# A nanobody against prefoldin subunit alpha

A lone phenylalanine was the only aromatic residue in this binding site, set among charged and aliphatic side chains on helices and an adjoining loop. The target was prefoldin subunit alpha from an unclassified Cenarchaeum, and the binder was a 113-residue nanobody. Every structure and outcome here was computed, and none was measured.

Target sequence: MSEDASLQYERMHLDKILAGINVQERGTRLDITTANNSIKSLTAIKNGESLSSIVALGGPVMAKASIQTDSTVLTAVGKGVIIEMDIETAINYLEKYLAEQNANLNKITSDQRTIINRMEAIDEYFARANMPKEPPPGN

Starting nanobody: DVQLVESGGGLVQPGGSLRLSCAASESIFRLSTMAWYRQGPGEQRELVAVINTGGKTRYADSVKGRFTISRDNAKNMVYLLMSNLRPEDTAVYYCNRIMYGPWGQGTQVTVSS

This is the structural model for those sequences.
Amino acid sequence: MSEDASLQYERMHLDKILAGINVQERGTRLDITTANNSIKSLTAIKNGESLSSIVALGGPVMAKASIQTDSTVLTAVGKGVIIEMDIETAINYLEKYLAEQNANLNKITSDQRTIINRMEAIDEYFARANMPKEPPPGN
Amino acid sequence: DVQLVESGGGLVQPGGSLRLSCAASESIFRLSTMAWYRQGPGEQRELVAVINTGGKTRYADSVKGRFTISRDNAKNMVYLLMSNLRPEDTAVYYCNRIMYGPWGQGTQVTVSS
């Protein structure tokens, strides 16, 4: 396999890898946003605010509901496990989860940068190799 | 599925200016070095200008100082501002990734008195 064919192969492979990493980034950012919103809601309940919600009853039908301020919550902690927690415990769980997700996001963005830099190096190689040049004057 | 649309070409007198536009799909534009190519009558398609994701540019010697490539990452758009046009710039202009892919229809630029 020629060196140029090898680089083209690598570039295509990196593009595919980057597409997957970009999906991970968007998912991780959504998880962070969702967790922050949950903490805000739980903090409001802890501070005595009344929260309203919409619950699905089936098909096209929904109902308004109120959240009890002195109750526990059910927290999905992964692998299909749901744990009943008091509000303070759920907030602490989510803060730990956020720390983990922010660390994961930092790794994801670092990997993206490395891949993008390699892709750009390959692109630069082909740009230099393929850019037309005028002949020198006189010969 | 249409992935690249070039526009902005036309007939212009020597010394004139044109601004070409390229609308690219997200799948083509995504984190890629983008380029303008041109193909003159009876000629092979040739690379004219490139712009990487960070905005660094490179130009063919024949267009340096006259052409400016730019990109708008928010809109998935690439542009080519052509100034001081010459008859030898007459060509169909195409945008694409530097590593090539499917080609659009191109946009005709004709420089004639």

Numbering runs sequentially along each chain, without an antibody scheme. In the starting model, the binder's CDR3 lay against that phenylalanine, Phe126, while CDR1 met the target's Leu18, Ile116 and Asp123. CDR2 faced the target's Glu120 and Glu124, and framework residues met its loop around Met131 and Pro132.

## The CDR loops along the target's helices

The first candidate was N52S+Y100R. Asn52 in CDR2 had only grazed the target's Glu120, and Tyr100 in CDR3 had no lasting contact. With these replacements in place, the target was predicted to be engaged about as well as by the running best, the starting design, which was kept. Neither new side chain held a steady contact, probably explaining the indifference. Backbone hydrogen bonds elsewhere and packing by Ile98 on the target's Phe126 appeared without evident benefit.

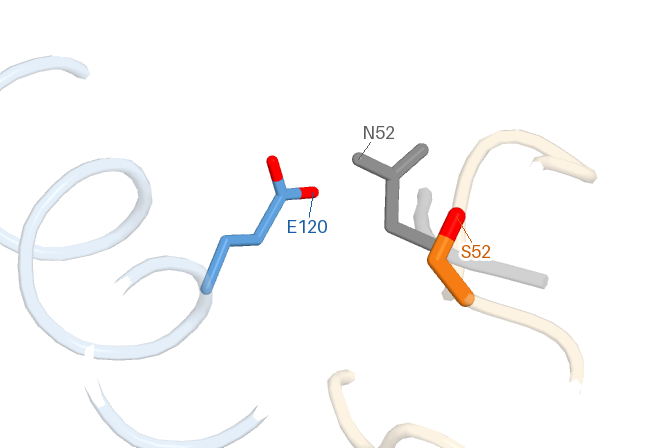
N52S is shown near Glu120, with the old side chain gray, the new one orange and the target's residues blue. Only one of the repeated predictions is pictured each time, with dashes for its possible hydrogen bonds; the description keeps to bonds found in a majority of the models.

Next came T53R+R58G+I98Y. In CDR2, Thr53 had hydrogen-bonded to the target's Glu120, while Arg58 had formed a salt bridge with its Glu124 and packed on Ala127, Arg128 and Met131. Ile98 in CDR3 had rested on the target's Asp123 and Ala127. For this candidate, predicted association was strongly disfavored relative to the running best. It could not be placed reliably on the target. Glycine cannot form the salt bridge, and the larger side chains may have crowded the helix, but the effects could not be separated.

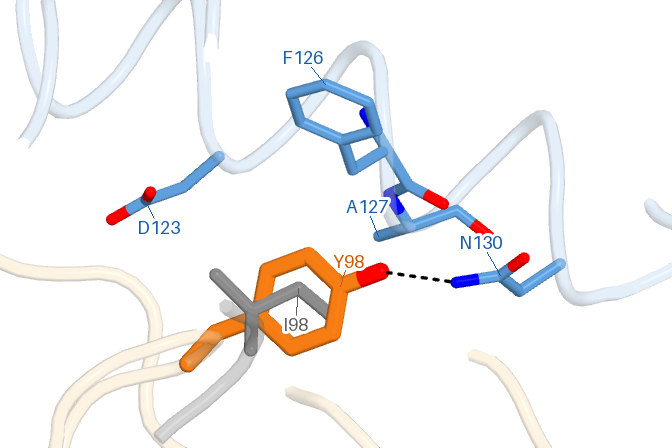
I98Y is shown with the target's Asp123, Phe126, Ala127 and Asn130.

In R30K+S32G+R97K, the CDR1 residue Arg30 had lacked a steady partner, Ser32 had brushed the target's Arg11, and Arg97 in CDR3 had brushed its Asp15. The replacements left predicted affinity about unchanged, and the starting design stayed. Lys97 formed a salt bridge with Asp15 but sat near the like-charged Arg11, while Lys30 approached the target's Arg26. Gly32 made only glancing contact. Attraction and repulsion may have roughly cancelled.

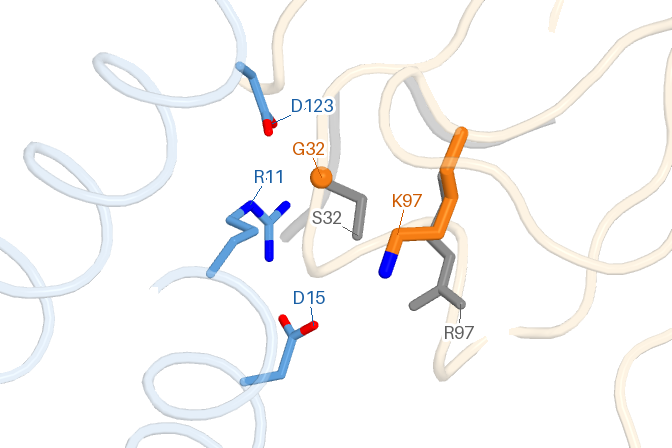
R97K and S32G are shown with the target's Arg11, Asp15 and Asp123.

L31M+S32W+T33R altered consecutive CDR1 residues. Leu31 had packed on the target's Leu18 and Ile116, Ser32 had grazed its Arg11, and Thr33 had packed on and hydrogen-bonded to its Asp123. The prediction was a large setback. No dependable binding geometry emerged. Tryptophan and arginine plausibly needed more room than this stretch offered, even though arginine complements aspartate in charge.

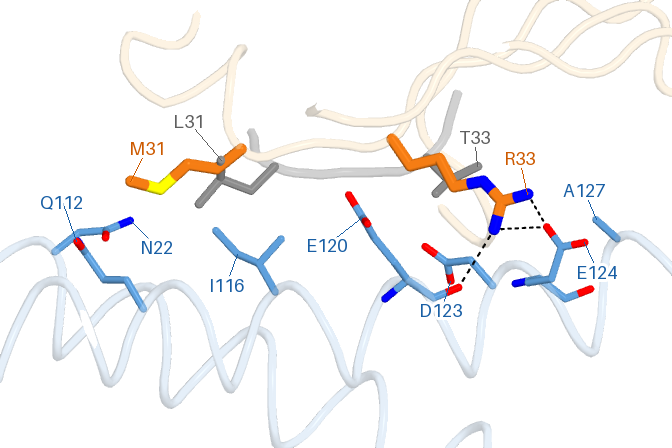
L31M and T33R are shown with target residues including Ile116, Glu120, Asp123 and Glu124.

Y59Q+I98V replaced a CDR2 tyrosine at the edge of the target's Met131 and the isoleucine resting on its Asp123 and Ala127. With this pair, the target was predicted to be engaged less well than by the running best. The binder's placement was uncertain. Valine may have filled the space less fully, or Tyr59 may have supported the nanobody's own structure.

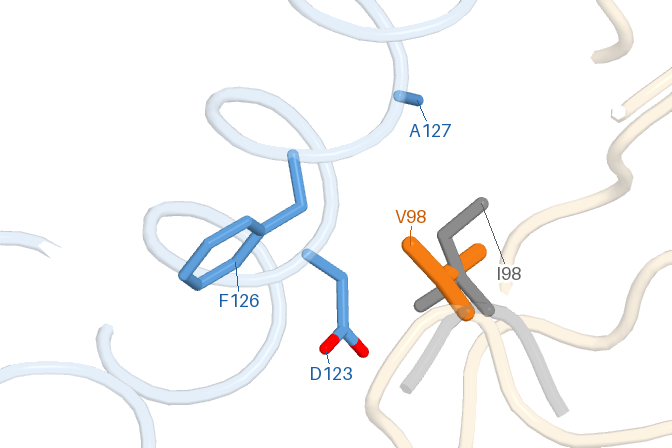
I98V is shown with the target's Asp123, Phe126 and Ala127.

## CDR2 and the target's Glu120

T53E+G54E changed the threonine that hydrogen-bonded to the target's Glu120 and the glycine that lay just within reach of it. Modelled association was heavily disfavored relative to the running best. No trustworthy pose was found, but repulsion was a likely cause, since the new carboxylates would have faced an already acidic surface.

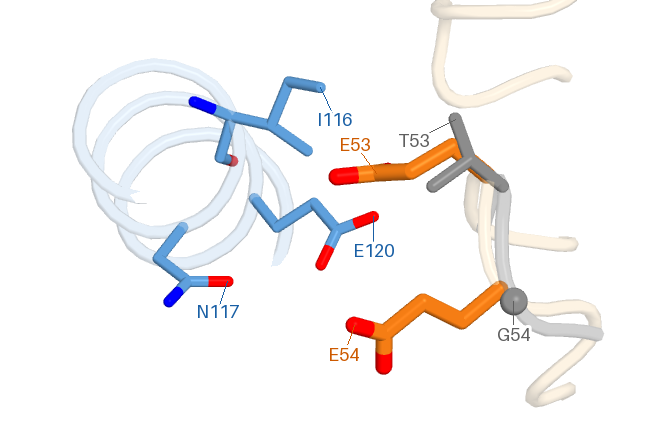
T53E and G54E are shown with the target's Ile116, Asn117 and Glu120, the variant laid onto the earlier design's pose.

T53N+G54R replaced the same residues, again starting from Thr53's hydrogen bond and Gly54's faint contact. This pair raised predicted affinity and became the running best. Arg54 formed a salt bridge with the target's Glu120, while Asn53 had no steady contact in this model. Elsewhere, Thr33 gained a backbone hydrogen bond to the target's Asp123, and Ile98 packed on its Phe126. Charge complementarity was the likeliest explanation, although Arg54 was never tested alone.

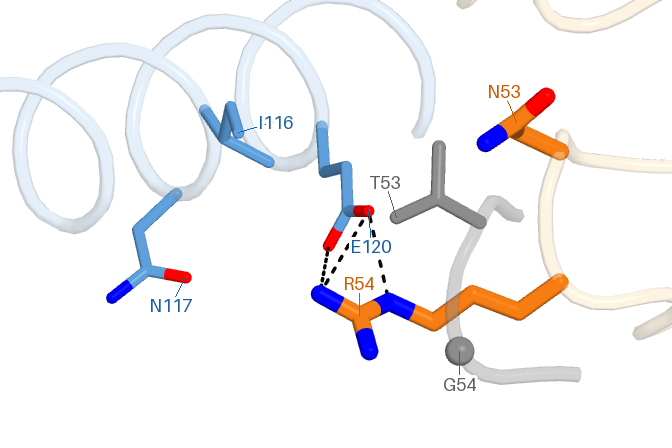
T53N and G54R are shown with the target's Ile116, Asn117 and Glu120.

## The hydrophobic patch and the surface around Glu124

The next candidate was R30L+L31F+R58Q. Arg30 had skimmed the target's Asn22, and Leu31 had packed on its Leu18 with a backbone hydrogen bond to Arg11. Arg58 had bridged to the target's Glu124 while lying against the like-charged Arg128. The result was a predicted improvement, and all three replacements were carried forward. Phe31 packed on the target's Leu18 and Ile116, Gln58 hydrogen-bonded to Glu124, and Leu30 had no steady partner. Fuller coverage of the hydrophobic patch or less positive charge near the target's arginines may have helped.

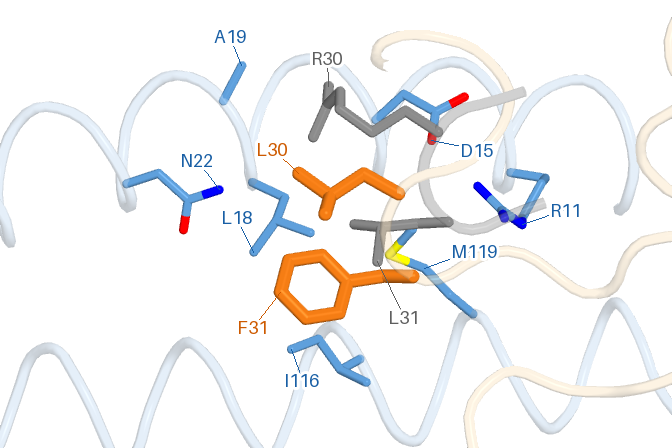
L31F and R30L are shown with target residues including Arg11, Leu18, Asn22 and Ile116.

Q58N+R97Y+I98M followed. Gln58 had hydrogen-bonded to the target's Glu124, Arg97 had bridged to its Asp15 near Arg11, and Ile98 had packed on its Asp123, Phe126 and Ala127. With these replacements, predicted engagement was weaker than for the running best. The shorter Asn58 packed on the target's Met131 instead of reaching Glu124, and Tyr97 made no steady contact. Met98 kept the isoleucine's partners, so the lost polar interactions seemed the likelier cost.

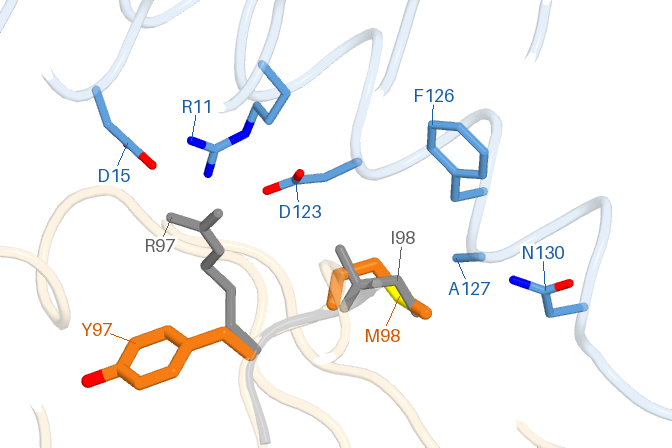
I98M and R97Y are shown with target residues including Arg11, Asp15, Asp123 and Phe126.

R54F+K56R+Y59K+M99P spanned CDR2 and CDR3. Arg54 had engaged the target's Asn117 and Glu120, Lys56 had bridged to its Glu124, and Tyr59 had grazed its Met131. Met99 had packed on the target's Phe126, with a backbone hydrogen bond to its Gln8. Predicted association was far less favorable than for the running best. The binder moved to a different pose, with Phe54 on the target's Tyr93 and Tyr97, Arg56 bridging to its Asp31, and Pro99 near its Ile108. Removing the charge opposite Glu120 and putting a rigid proline in CDR3 may have undermined the original arrangement.

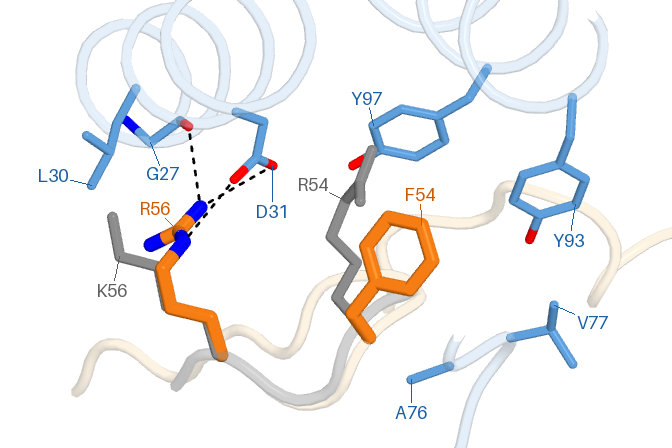
R54F and K56R are shown with target residues including Asp31, Tyr93 and Tyr97, the old binder laid onto the new pose.

F29Y+F31L+S32G+Q58R reworked CDR1 and restored the original residues at 31 and 58. Phe29 had lacked a steady contact, Phe31 had covered the target's Leu18 and Ile116, and Ser32 and Gln58 had hydrogen-bonded to its Arg11 and Glu124, respectively. The combination increased predicted affinity and became the running best. Tyr29 now packed on the target's Ile116 and Leu30 on its Leu18 and Asn22, while Leu31 made a backbone hydrogen bond to Arg11. Arg58 regained the Glu124 salt bridge. The small Gly32 may have let CDR1 settle so that neighboring residues took over the patch. Evidently neither Phe31 nor Gln58 was essential.

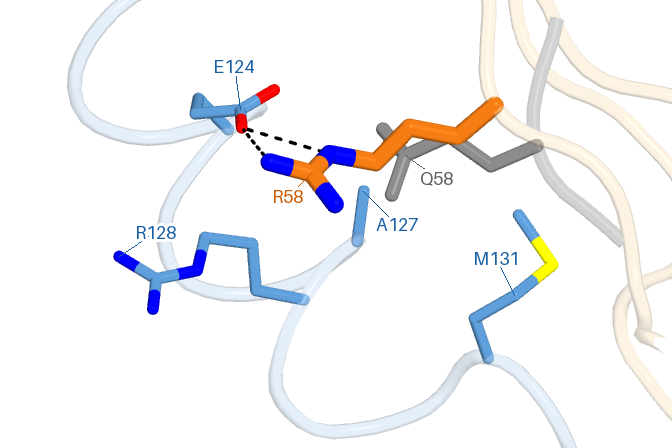
Q58R is shown with the target's Glu124, Ala127, Arg128 and Met131.

In L30G+K56S+R58Y+M99L, Leu30 had packed on the target's Leu18 and Asn22, Lys56 and Arg58 had both bridged to its Glu124, and Met99 had rested on its Phe126. The computed outcome was a setback. Gly30 barely reached the target, Ser56 had no steady partner, and Thr33 lost a hydrogen bond to the target's Asp123. Tyr58 packed on the target's Arg128 and Met131, and Leu99 on its Gln8, Arg11 and Phe126, but this apparently could not repay the losses.

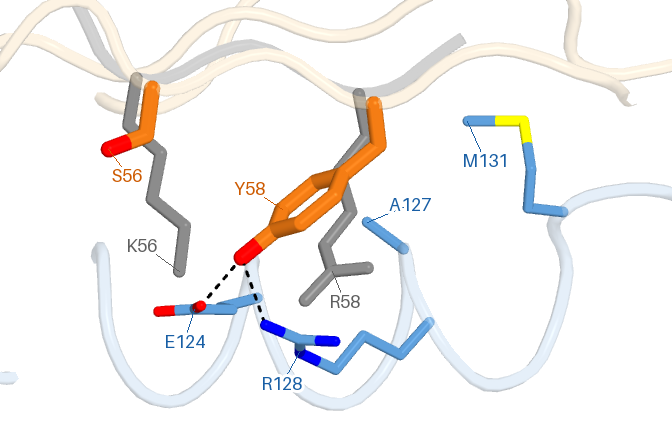
R58Y and K56S are shown with the target's Glu124, Ala127, Arg128 and Met131.

Y29G+N53G+R58S replaced the tyrosine on the target's Ile116, the asparagine that by now packed on and hydrogen-bonded to its Glu120, and the arginine paired with its Glu124. The target was predicted to be held less well than by the running best. Gly29 lost contact, Gly53 kept only a backbone hydrogen bond, and Ser58 merely brushed the target's Met131. These residues were probably too small to reach the former partners.

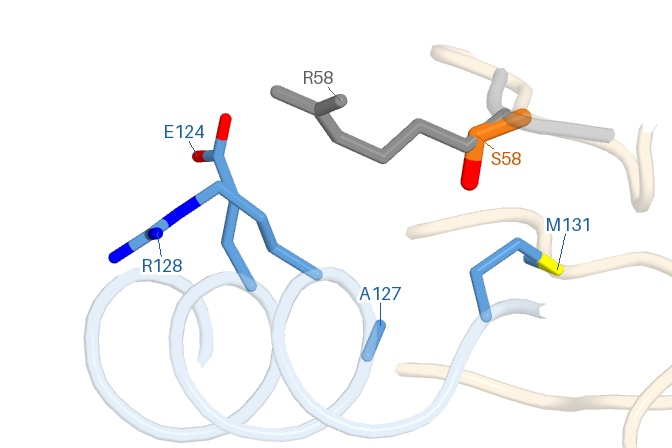
R58S is shown with the target's Glu124, Ala127, Arg128 and Met131.

## Around the target's Asp123 and Asp15

G32S+T33S+R54G came next. Gly32 had lightly touched the target's Arg11, Met119, Glu120 and Asp123. Thr33 had packed on Asp123 and hydrogen-bonded to it through side chain and backbone, while Arg54 had engaged the target's Asn117 and Glu120. Predicted association was disfavored relative to the running best. Ser32 gained a hydrogen bond to Asp123 and packed on Met119, but Ser33 lacked the threonine's side-chain bond. Gly54 gave up the salt bridge, and Asn53 lost some of its hold on Glu120, suggesting that the weakened acidic contacts outweighed the gain.

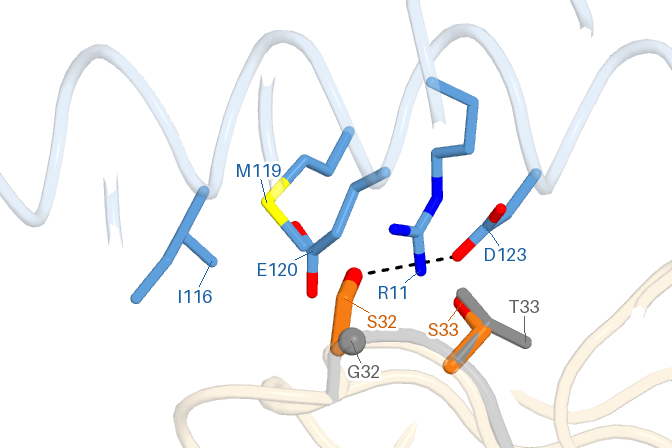
G32S and T33S are shown with target residues including Met119, Glu120 and Asp123.

Y59V+R97H replaced the tyrosine grazing the target's Met131 and the arginine bridged to its Asp15. The pair sharply lowered predicted affinity. Val59 still grazed Met131, but His97 had no steady contact, and the binder's Asn53 and Arg58 lost some contact with the target's glutamates. Histidine, shorter and usually neutral, was probably a poor partner for Asp15. Tyr59 may also have mattered, since every candidate replacing it fared worse, though its contacts did not explain why.

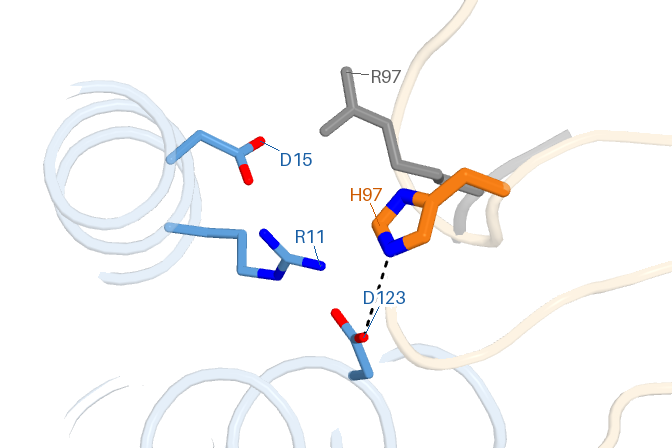
R97H is shown with the target's Arg11, Asp15 and Asp123.

## The complete interface

The best design overall came from the F29Y+F31L+S32G+Q58R candidate and differed from the start by F29Y+R30L+S32G+T53N+G54R. It was predicted to bind far better than the starting nanobody, with moderate confidence in the modelled interface.

Final nanobody: DVQLVESGGGLVQPGGSLRLSCAASESIYLLGTMAWYRQGPGEQRELVAVINNRGKTRYADSVKGRFTISRDNAKNMVYLLMSNLRPEDTAVYYCNRIMYGPWGQGTQVTVSS

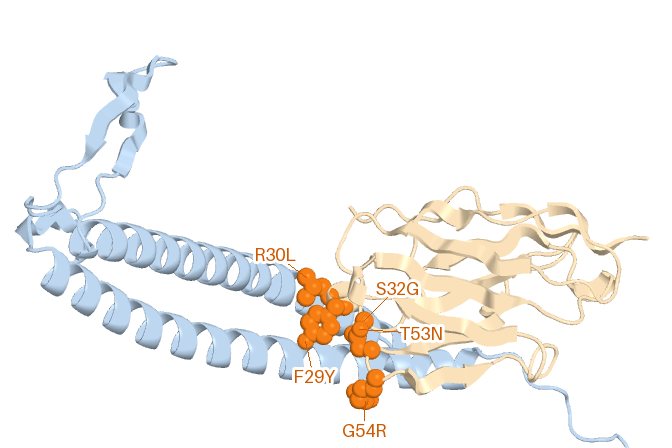
The whole final complex is shown with the target pale blue, the binder pale orange and the side chains that differ from the start as orange spheres.

## What this target wants

The predictions favored long, positive side chains opposite the target's acids: Arg54 at Glu120, Lys56 and Arg58 at Glu124, and Arg97 at Asp15. Glutamine also served at binder position 58, and lysine at 97 in an earlier background. Closer to the helix they favored compact residues, with Gly32 and Thr33 beside the target's Asp123 and Asn53 beside its Glu120.

Hydrophobic coverage of the target's Leu18 and Ile116 came from Tyr29 and Leu30, or from Phe31. The binder's Ile98 and Met99 lay on the target's Asp123 and Phe126. Framework residues Glu46, Leu47, Ala60 and Asp61 met the target's Asn130 to Glu134 stretch but were never varied.

Because replacements always came in groups, these preferences remain inferences. The predictions argued against acids facing the target's Glu120, bulky residues at binder positions 32, 33 and 53, proline at 99, and side chains at 58 or 97 that fail to engage their acidic partners. They also favored leaving the binder's Tyr59 and Ile98 in place.